# Reading an Interface: A Three-Helix Contact on a STAS/SEC14 Domain

The surface in question is a greasy groove with charged edges. Two helices of the target line it, offering isoleucine, leucine, valine, alanine and methionine side chains. Lysines and acids sit around that greasy strip, and nearby loops add two phenylalanines and an acidic stretch. The target is a STAS/SEC14 domain-containing protein from Bacillaceae, and the binder is a 93-residue helical minibinder.

No laboratory binding data enter these notes: every structure and every effect described here was computed.

Target sequence: MIKELPISEKEIVAFEAQETLTEEEFQQVAETVKSRINKYENVRLMIVLPHFVFRKVTTIESRISFLKDHLGYIEKLGLVGDEDQKLFDAVSKIVDMASDTDIRRFTLSEQEKAKEWIAE

Starting binder sequence: HLSAKERAELKRARNFSKEILLDIIATQKDVIEDFLKKAKNNPSIRAQLRDILRQAEQAKRDVENGGDPEAIEDALIRILFQLIDVYFQLLSQ

On the target, the greasy strip includes I64, L67, L87, A90, V91, I94 and M97. K68, K86 and K93 supply positive charge, while D82, E83, D84, D96 and D100 supply negative charge. F52 and F54 sit in a loop at one end. The binder covers this surface with its helices 1, 2 and 4. In the starting model, L80, I77 and F81 on helix 4 lay against the greasy strip, and D23 on helix 2 paired with K93.

Each candidate below was compared with the reference, meaning the best design so far by prediction. A swap was carried forward only if its candidate became the new reference.

## 1. A8V, Q28L and F35Y

This candidate combined three swaps. A8, on helix 1, had no lasting contact with the target. Q28, on helix 2, only grazed the target's I94. F35, further along helix 2, rested on the target's L87.

Together, A8V, Q28L and F35Y made predicted binding stronger, and all three were carried into the new reference. In the new model, V8 reached the target's G72 and S99, L28 lay against A90, and Y35 formed a hydrogen bond with D84. A likely reason is that two positions gained greasy surface while a third gained a polar group beside an acid. The swaps came together, so none can claim the credit alone.

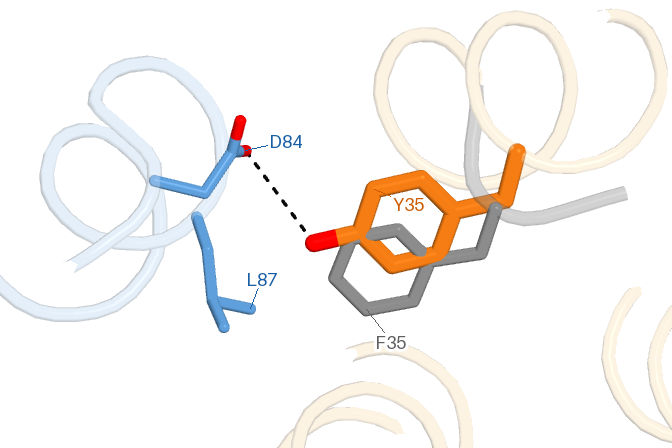
Close-up of F35Y with target residues D84 and L87; the old side chain is gray, the new one orange and the target's residues blue. Only one of the repeated predictions is pictured each time, with dashes for its possible hydrogen bonds; a bond that most other predictions lack is treated as absent in the text.

## 2. F16Y

F16 sits on helix 1, where its ring rested against the target's M97. The swap to tyrosine kept the ring and added a hydroxyl group.

The way I see it, F16Y was a non-event for predicted binding, and the reference stayed unchanged. Y16 still rested against M97. The aromatic ring probably supplies most of what this spot uses, and the hydroxyl found no partner on the target.

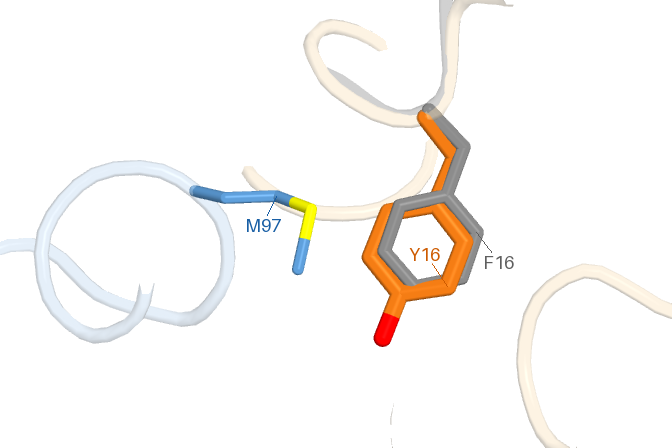
Close-up of F16Y with target residue M97.

## 3. K5E

K5 lies near the start of helix 1 and made only slight contact with the target's Y73. The swap reversed its charge.

With K5E, the binder was predicted to hold the target less firmly, so the swap was dropped. E5 had no lasting contact of its own. The binder's K11, one of its neighbors on helix 1, also lost its links to the target's D96 and S99. Charge may be the reason: a new negative group on this helix suits an acidic stretch of target poorly.

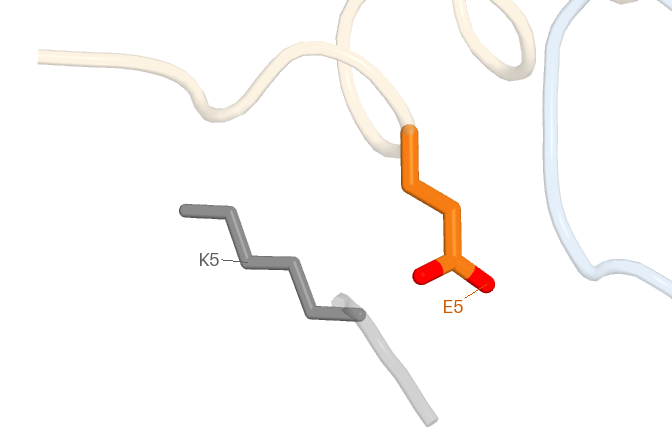
Close-up of K5E, with the old binder laid onto the new pose; no target residue is close enough to be drawn.

## 4. R7L, D85R and Y87L

Three swaps again. R7, on helix 1, lightly brushed the target's N42 and D100. D85, on helix 4, touched F54 and paired with K56. Y87, two residues further on, lay against E83, D84 and L87.

Predicted binding of this binder to the target, given R7L, D85R and Y87L, dropped by a wide margin, and the reference stood. L7 touched nothing lasting, R85 moved to I60, and L87 of the binder kept only a faint contact with L87 of the target. K11 lost its links to D96 and S99 as well. The likely cause is a combined loss of charged and polar contacts, but the candidate cannot show which swap cost most.

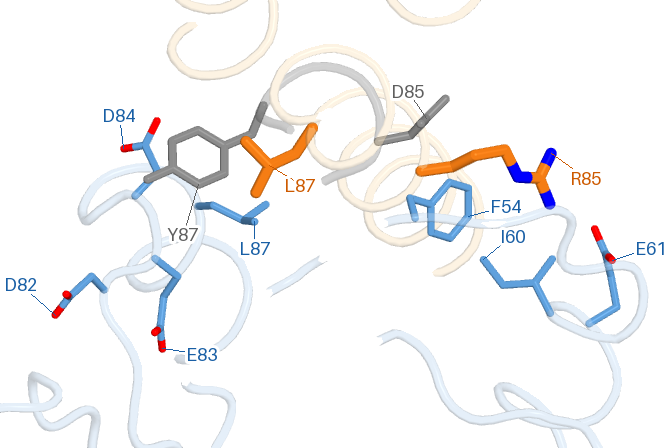
Close-up of D85R and Y87L with target residues F54, I60, E61, D82, E83, D84 and L87.

## 5. E73D

E73, on helix 4, paired with the target's K68 and also touched M97. Aspartate carries the same charge on a shorter side chain.

The E73D change seemed to hurt, according to the prediction, and was not kept. D73 still touched M97 but no longer paired with K68. Elsewhere, the binder's K11 lost its salt bridge to D100, and Y35 lost its packing against D84. Length is the plausible reason, since the shorter acid may not reach the lysine.

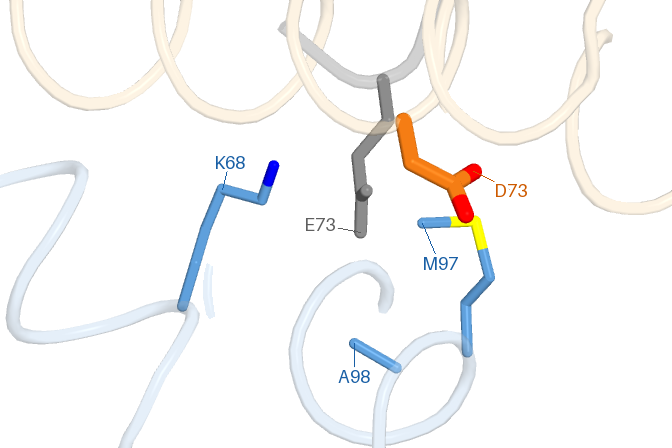
Close-up of E73D with target residues K68, M97 and A98.

## 6. D23Y

D23, on helix 2, both touched the target's K93 and formed a salt bridge with it. Tyrosine is larger, aromatic and uncharged.

D23Y rendered the binder less potent, by prediction, at binding the target, so D23 remained in the reference. Y23 stayed against K93 and made a hydrogen bond to it, but the salt bridge was gone. T27 of the binder also lost its contact with D89. Opposite charge probably serves this lysine better than a neutral ring.

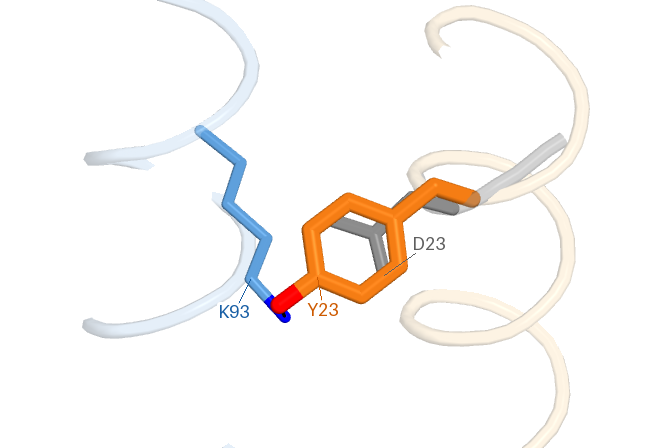
Close-up of D23Y with target residue K93.

## 7. L80K

L80 sits on the face of helix 4 that meets the greasy strip, and here it lay against the target's V91 and I94. The swap put a charged amine in its place.

L80K made predicted binding far weaker, and it was discarded. The modelling did not settle on a trustworthy placement of the binder, so there are no new contacts worth reading. The probable reason is polarity: a charged group is costly to bury among greasy side chains.

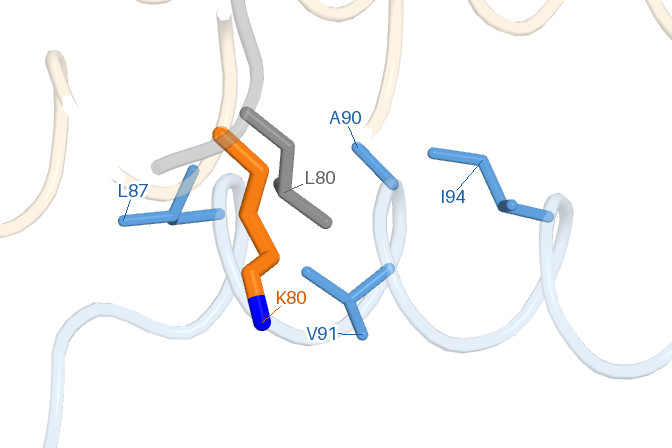
Close-up of L80K with target residues L87, A90, V91 and I94.

## 8. V8E

V8, which arrived with the first candidate, rested on the target's G72 and S99 from helix 1. Glutamate replaced its small greasy side chain with a longer, negative one.

The way I see it, V8E was a loss for predicted binding, and valine stayed. E8 made no lasting contact, and K11 again lost its links to D96. Y87 of the binder did gain a hydrogen bond to the backbone of D84, which evidently was not enough to compensate. An acid probably suits this spot poorly because it gives up greasy contact and adds negative charge near the target's own acids.

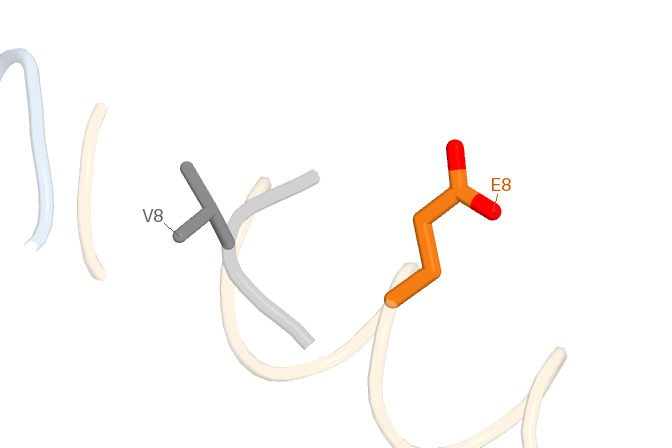
Close-up of V8E, with the old binder laid onto the new pose; no target residue is close enough to be drawn.

## 9. E70P

E70 sits close to the beginning of helix 4 and made only passing contact with the target's K68.

With E70P, the binder was expected to hold the target less firmly, so the reference kept its glutamate. P70 had no lasting contact. That small loss explains little by itself. Losing a negative charge near a lysine may contribute, and proline is often awkward in helices, but the contacts leave the matter open.

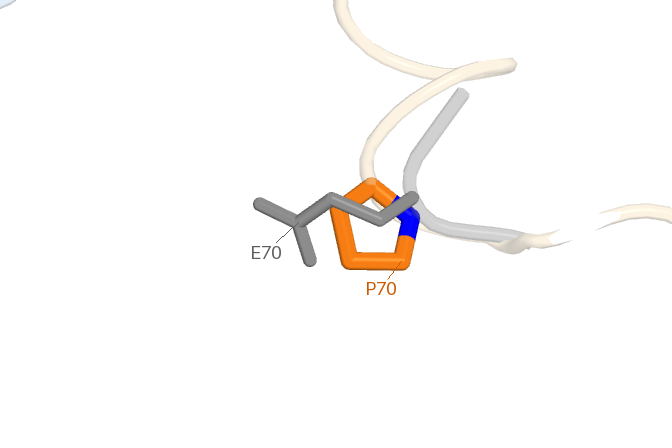
Close-up of E70P, with the old binder laid onto the new pose; no target residue is close enough to be drawn.

## 10. D74T

D74, on helix 4, formed a salt bridge with the target's K68. Threonine is uncharged but can still form hydrogen bonds.

Predicted binding of this binder to the target, given D74T, rose, and the swap joined the reference. T74 kept hold of K68 through a hydrogen bond. Nearby on helix 4, R78 now touched I64, L80 touched A90 and F81 touched L67. Against that, K11 lost its salt bridge with D96 and D34 lost its own with K86. Fuller greasy contact along helix 4 may outweigh those losses, though a contact list cannot prove it.

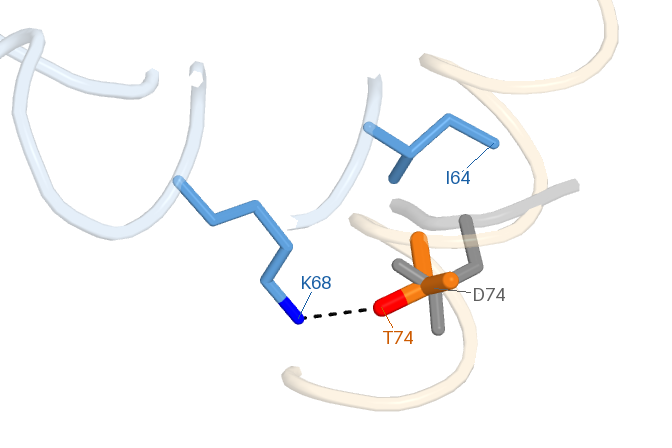
Close-up of D74T with target residues I64 and K68.

## 11. Q82L

Q82, on helix 4, made slight contact with the target's I60. Leucine is greasier and of similar size.

The Q82L change seemed to do nothing, as far as the prediction shows, and it was not carried forward. L82 did settle against I60. One more greasy contact here evidently adds little, perhaps because the spot is marginal to the interface.

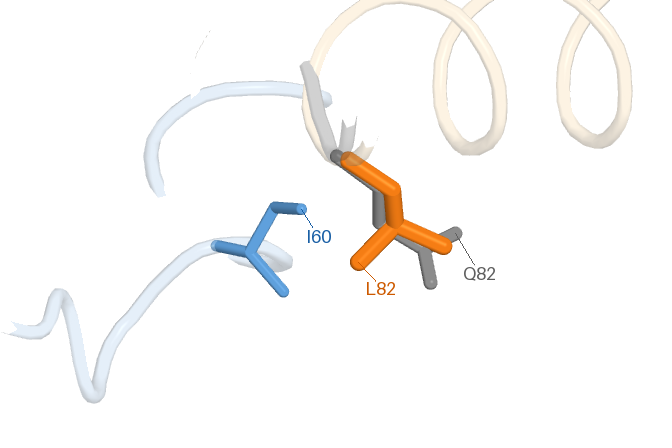
Close-up of Q82L with target residue I60.

## 12. E73R, L80I and S92I

All three swaps fell on helix 4. E73 touched the target's M97, L80 lay against A90, V91 and I94, and S92 near the binder's end grazed F54.

E73R, L80I and S92I together rendered the binder far less potent, by prediction, at binding the target, and the reference stood. R73 still touched M97, I80 lost I94, and I92 had no lasting contact. On helix 1, F16 lost M97, while I20 and L21 gained it. The changed shape at position 80 and the reversed charge at 73 are both plausible culprits, and this candidate cannot separate them.

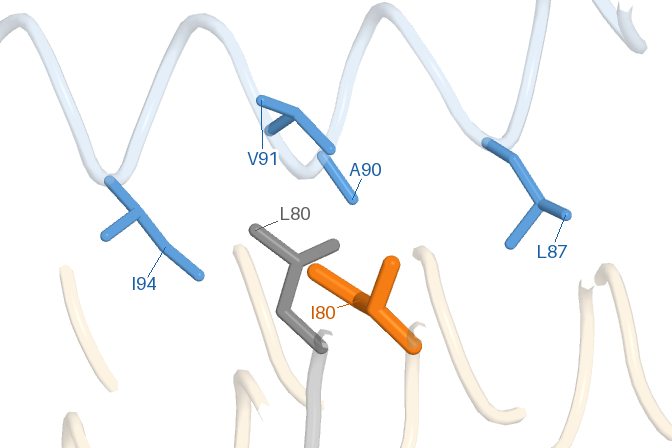
Close-up of L80I with target residues L87, A90, V91 and I94.

## 13. Y87H

Y87, on helix 4, made a hydrogen bond to the backbone of the target's D82 and lay against E83, D84 and L87. Histidine keeps an aromatic ring but is smaller and more polar.

Y87H made computed binding stronger, and it was carried into the reference. H87 formed a hydrogen bond with D84 and still touched L87, while giving up D82 and E83. Next to it, D85 gained a salt bridge with R63, and F88 gained contact with L49. A small, polar ring seems to suit this place between an acid and a leucine.

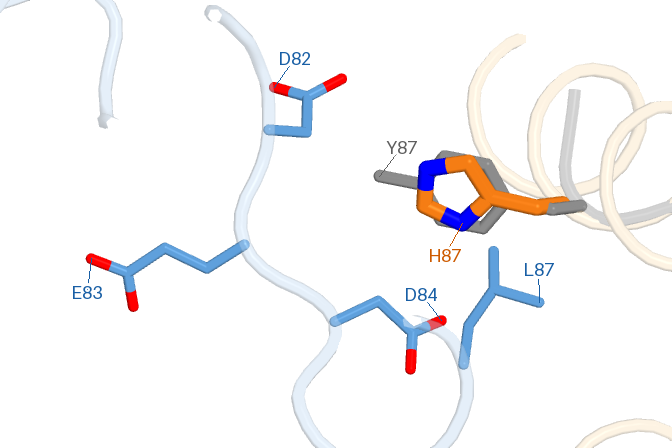
Close-up of Y87H with target residues D82, E83, D84 and L87.

## 14. L28F

L28, the leucine on helix 2 from the first candidate, rested on the target's I94. Phenylalanine is bulkier and aromatic.

The way I see it, L28F was a non-event for predicted binding, so leucine stayed. F28 touched both A90 and I94, but V31 of the binder lost L87 and D34 lost K86. The larger ring's extra contact was probably offset by those losses along the same helix.

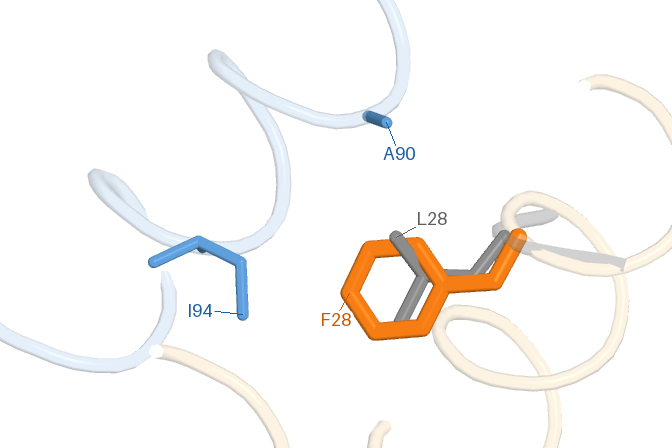
Close-up of L28F with target residues A90 and I94.

## 15. S92V

S92 sits next to last in the binder and lightly grazed the target's F52, V53 and F54. Valine offered more greasy surface.

With S92V, the binder was predicted to hold the target less firmly, and serine was retained. V92 rested more fully on F54, yet D85 lost its salt bridge with R63 and F88 lost L49. The new contact may have come at the expense of better ones nearby.

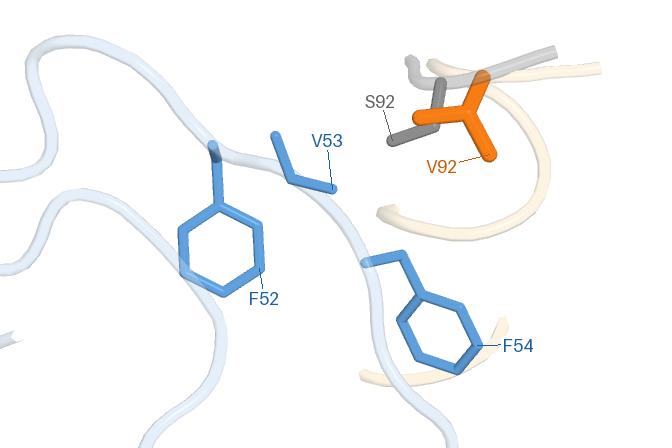
Close-up of S92V with target residues F52, V53 and F54.

## 16. D85L

D85, on helix 4, touched the target's F54 and formed a salt bridge with R63. Leucine trades that charge for greasy surface.

Predicted binding of this binder to the target, given D85L, stayed level, and the reference kept its aspartate. L85 lay against F54 and V57. Greasy contact apparently made up for the lost salt bridge, so either kind of side chain looks workable here.

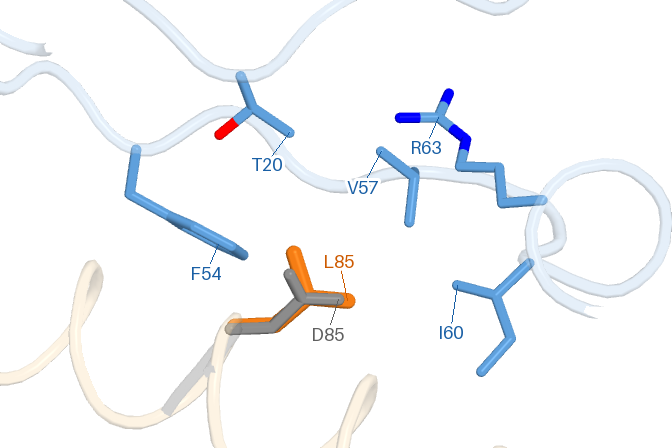
Close-up of D85L with target residues T20, F54, V57, I60 and R63.

## 17. V8N, K11M and Y35M

The last two of these positions held polar links. V8 rested on the target's G72 and S99. K11, also on helix 1, paired with D100 and made hydrogen bonds to the backbone of D96 and S99. Y35, on helix 2, held D84 by a hydrogen bond.

The V8N, K11M and Y35M changes, taken together, seemed to hurt in the prediction, and none was kept. N8 touched only G72, M11 merely rested against D100, and M35 had no lasting contact. The likely reason is that methionine cannot replace a charge or a hydroxyl facing acids, but the share of each swap is unknown.

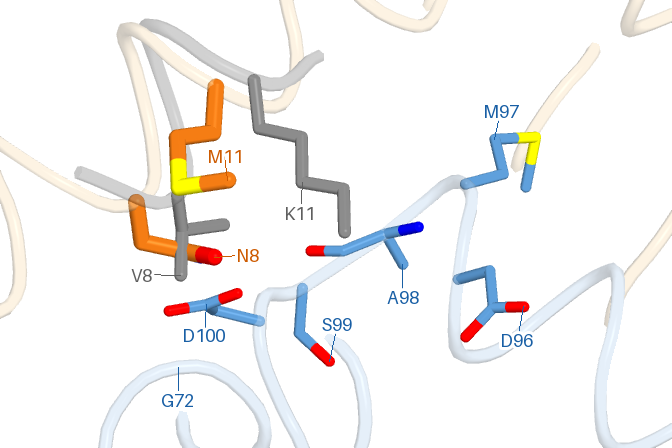
Close-up of K11M and V8N with target residues G72, D96, M97, A98, S99 and D100.

## 18. F88E

F88, near the end of helix 4, nestled against the target's L49, F52 and F54. Glutamate replaced the aromatic ring with a negative charge.

F88E rendered the binder less potent, by prediction, at binding the target, and phenylalanine stayed. E88 turned to R55, and H87 picked up F52, but the three greasy contacts were gone. N15 and Y35 elsewhere on the binder also lost contacts. A ring probably fits this greasy corner better than a charge does.

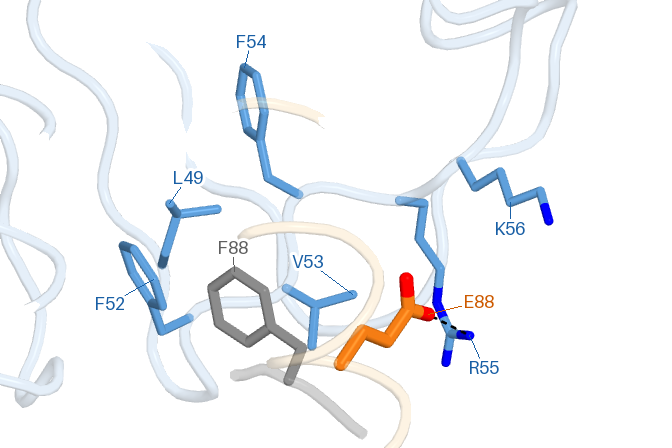
Close-up of F88E with target residues L49, F52, V53, F54, R55 and K56.

## The final design

The best design overall is the reference set by Y87H. It carries A8V, Q28L, F35Y, D74T and Y87H, and its predicted binding is far better than that of the starting design.

Final binder sequence: HLSAKERVELKRARNFSKEILLDIIATLKDVIEDYLKKAKNNPSIRAQLRDILRQAEQAKRDVENGGDPEAIETALIRILFQLIDVHFQLLSQ

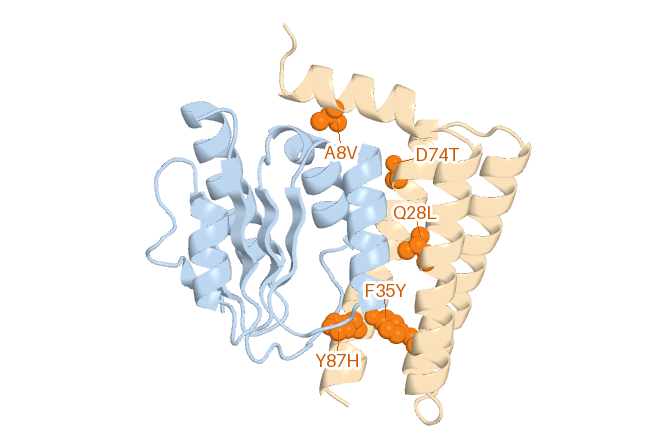
The whole final complex, with the target in pale blue, the binder in pale orange, and the side chains that differ from the start as orange spheres.

## What this target wants from a binder

The predictions favor a greasy core on helix 4. Leucine at 80 is the clearest case: lysine there was predicted to be far worse, and isoleucine appeared only in a far weaker trio. Phenylalanine at 88 belongs against the phenylalanine loop, where an acid did poorly.

Around that core, the predictions favor matched charge and polarity. Position 23 wants an acid for K93, and position 73 prefers glutamate to the shorter aspartate. At 74, threonine beat aspartate, so a salt bridge is not always the better choice. At 87, histidine beat tyrosine, while leucine was tested only within a losing trio.

On helix 1, position 8 favors a small greasy side chain over an acid. Lysine at 11 faces acids, which makes a basic residue sensible, although its removal was never tested alone. Tyrosine at 35 looks useful beside D84, but it too was only ever changed in company.

Some positions are forgiving: 16 accepted either aromatic, 28 took leucine or phenylalanine, and 82 and 85 tolerated leucine. Best avoided are a buried charge at 80, added negative charge at 5 or 8, proline at 70, and valine at 92, where extra grease was predicted to cost more than it gave.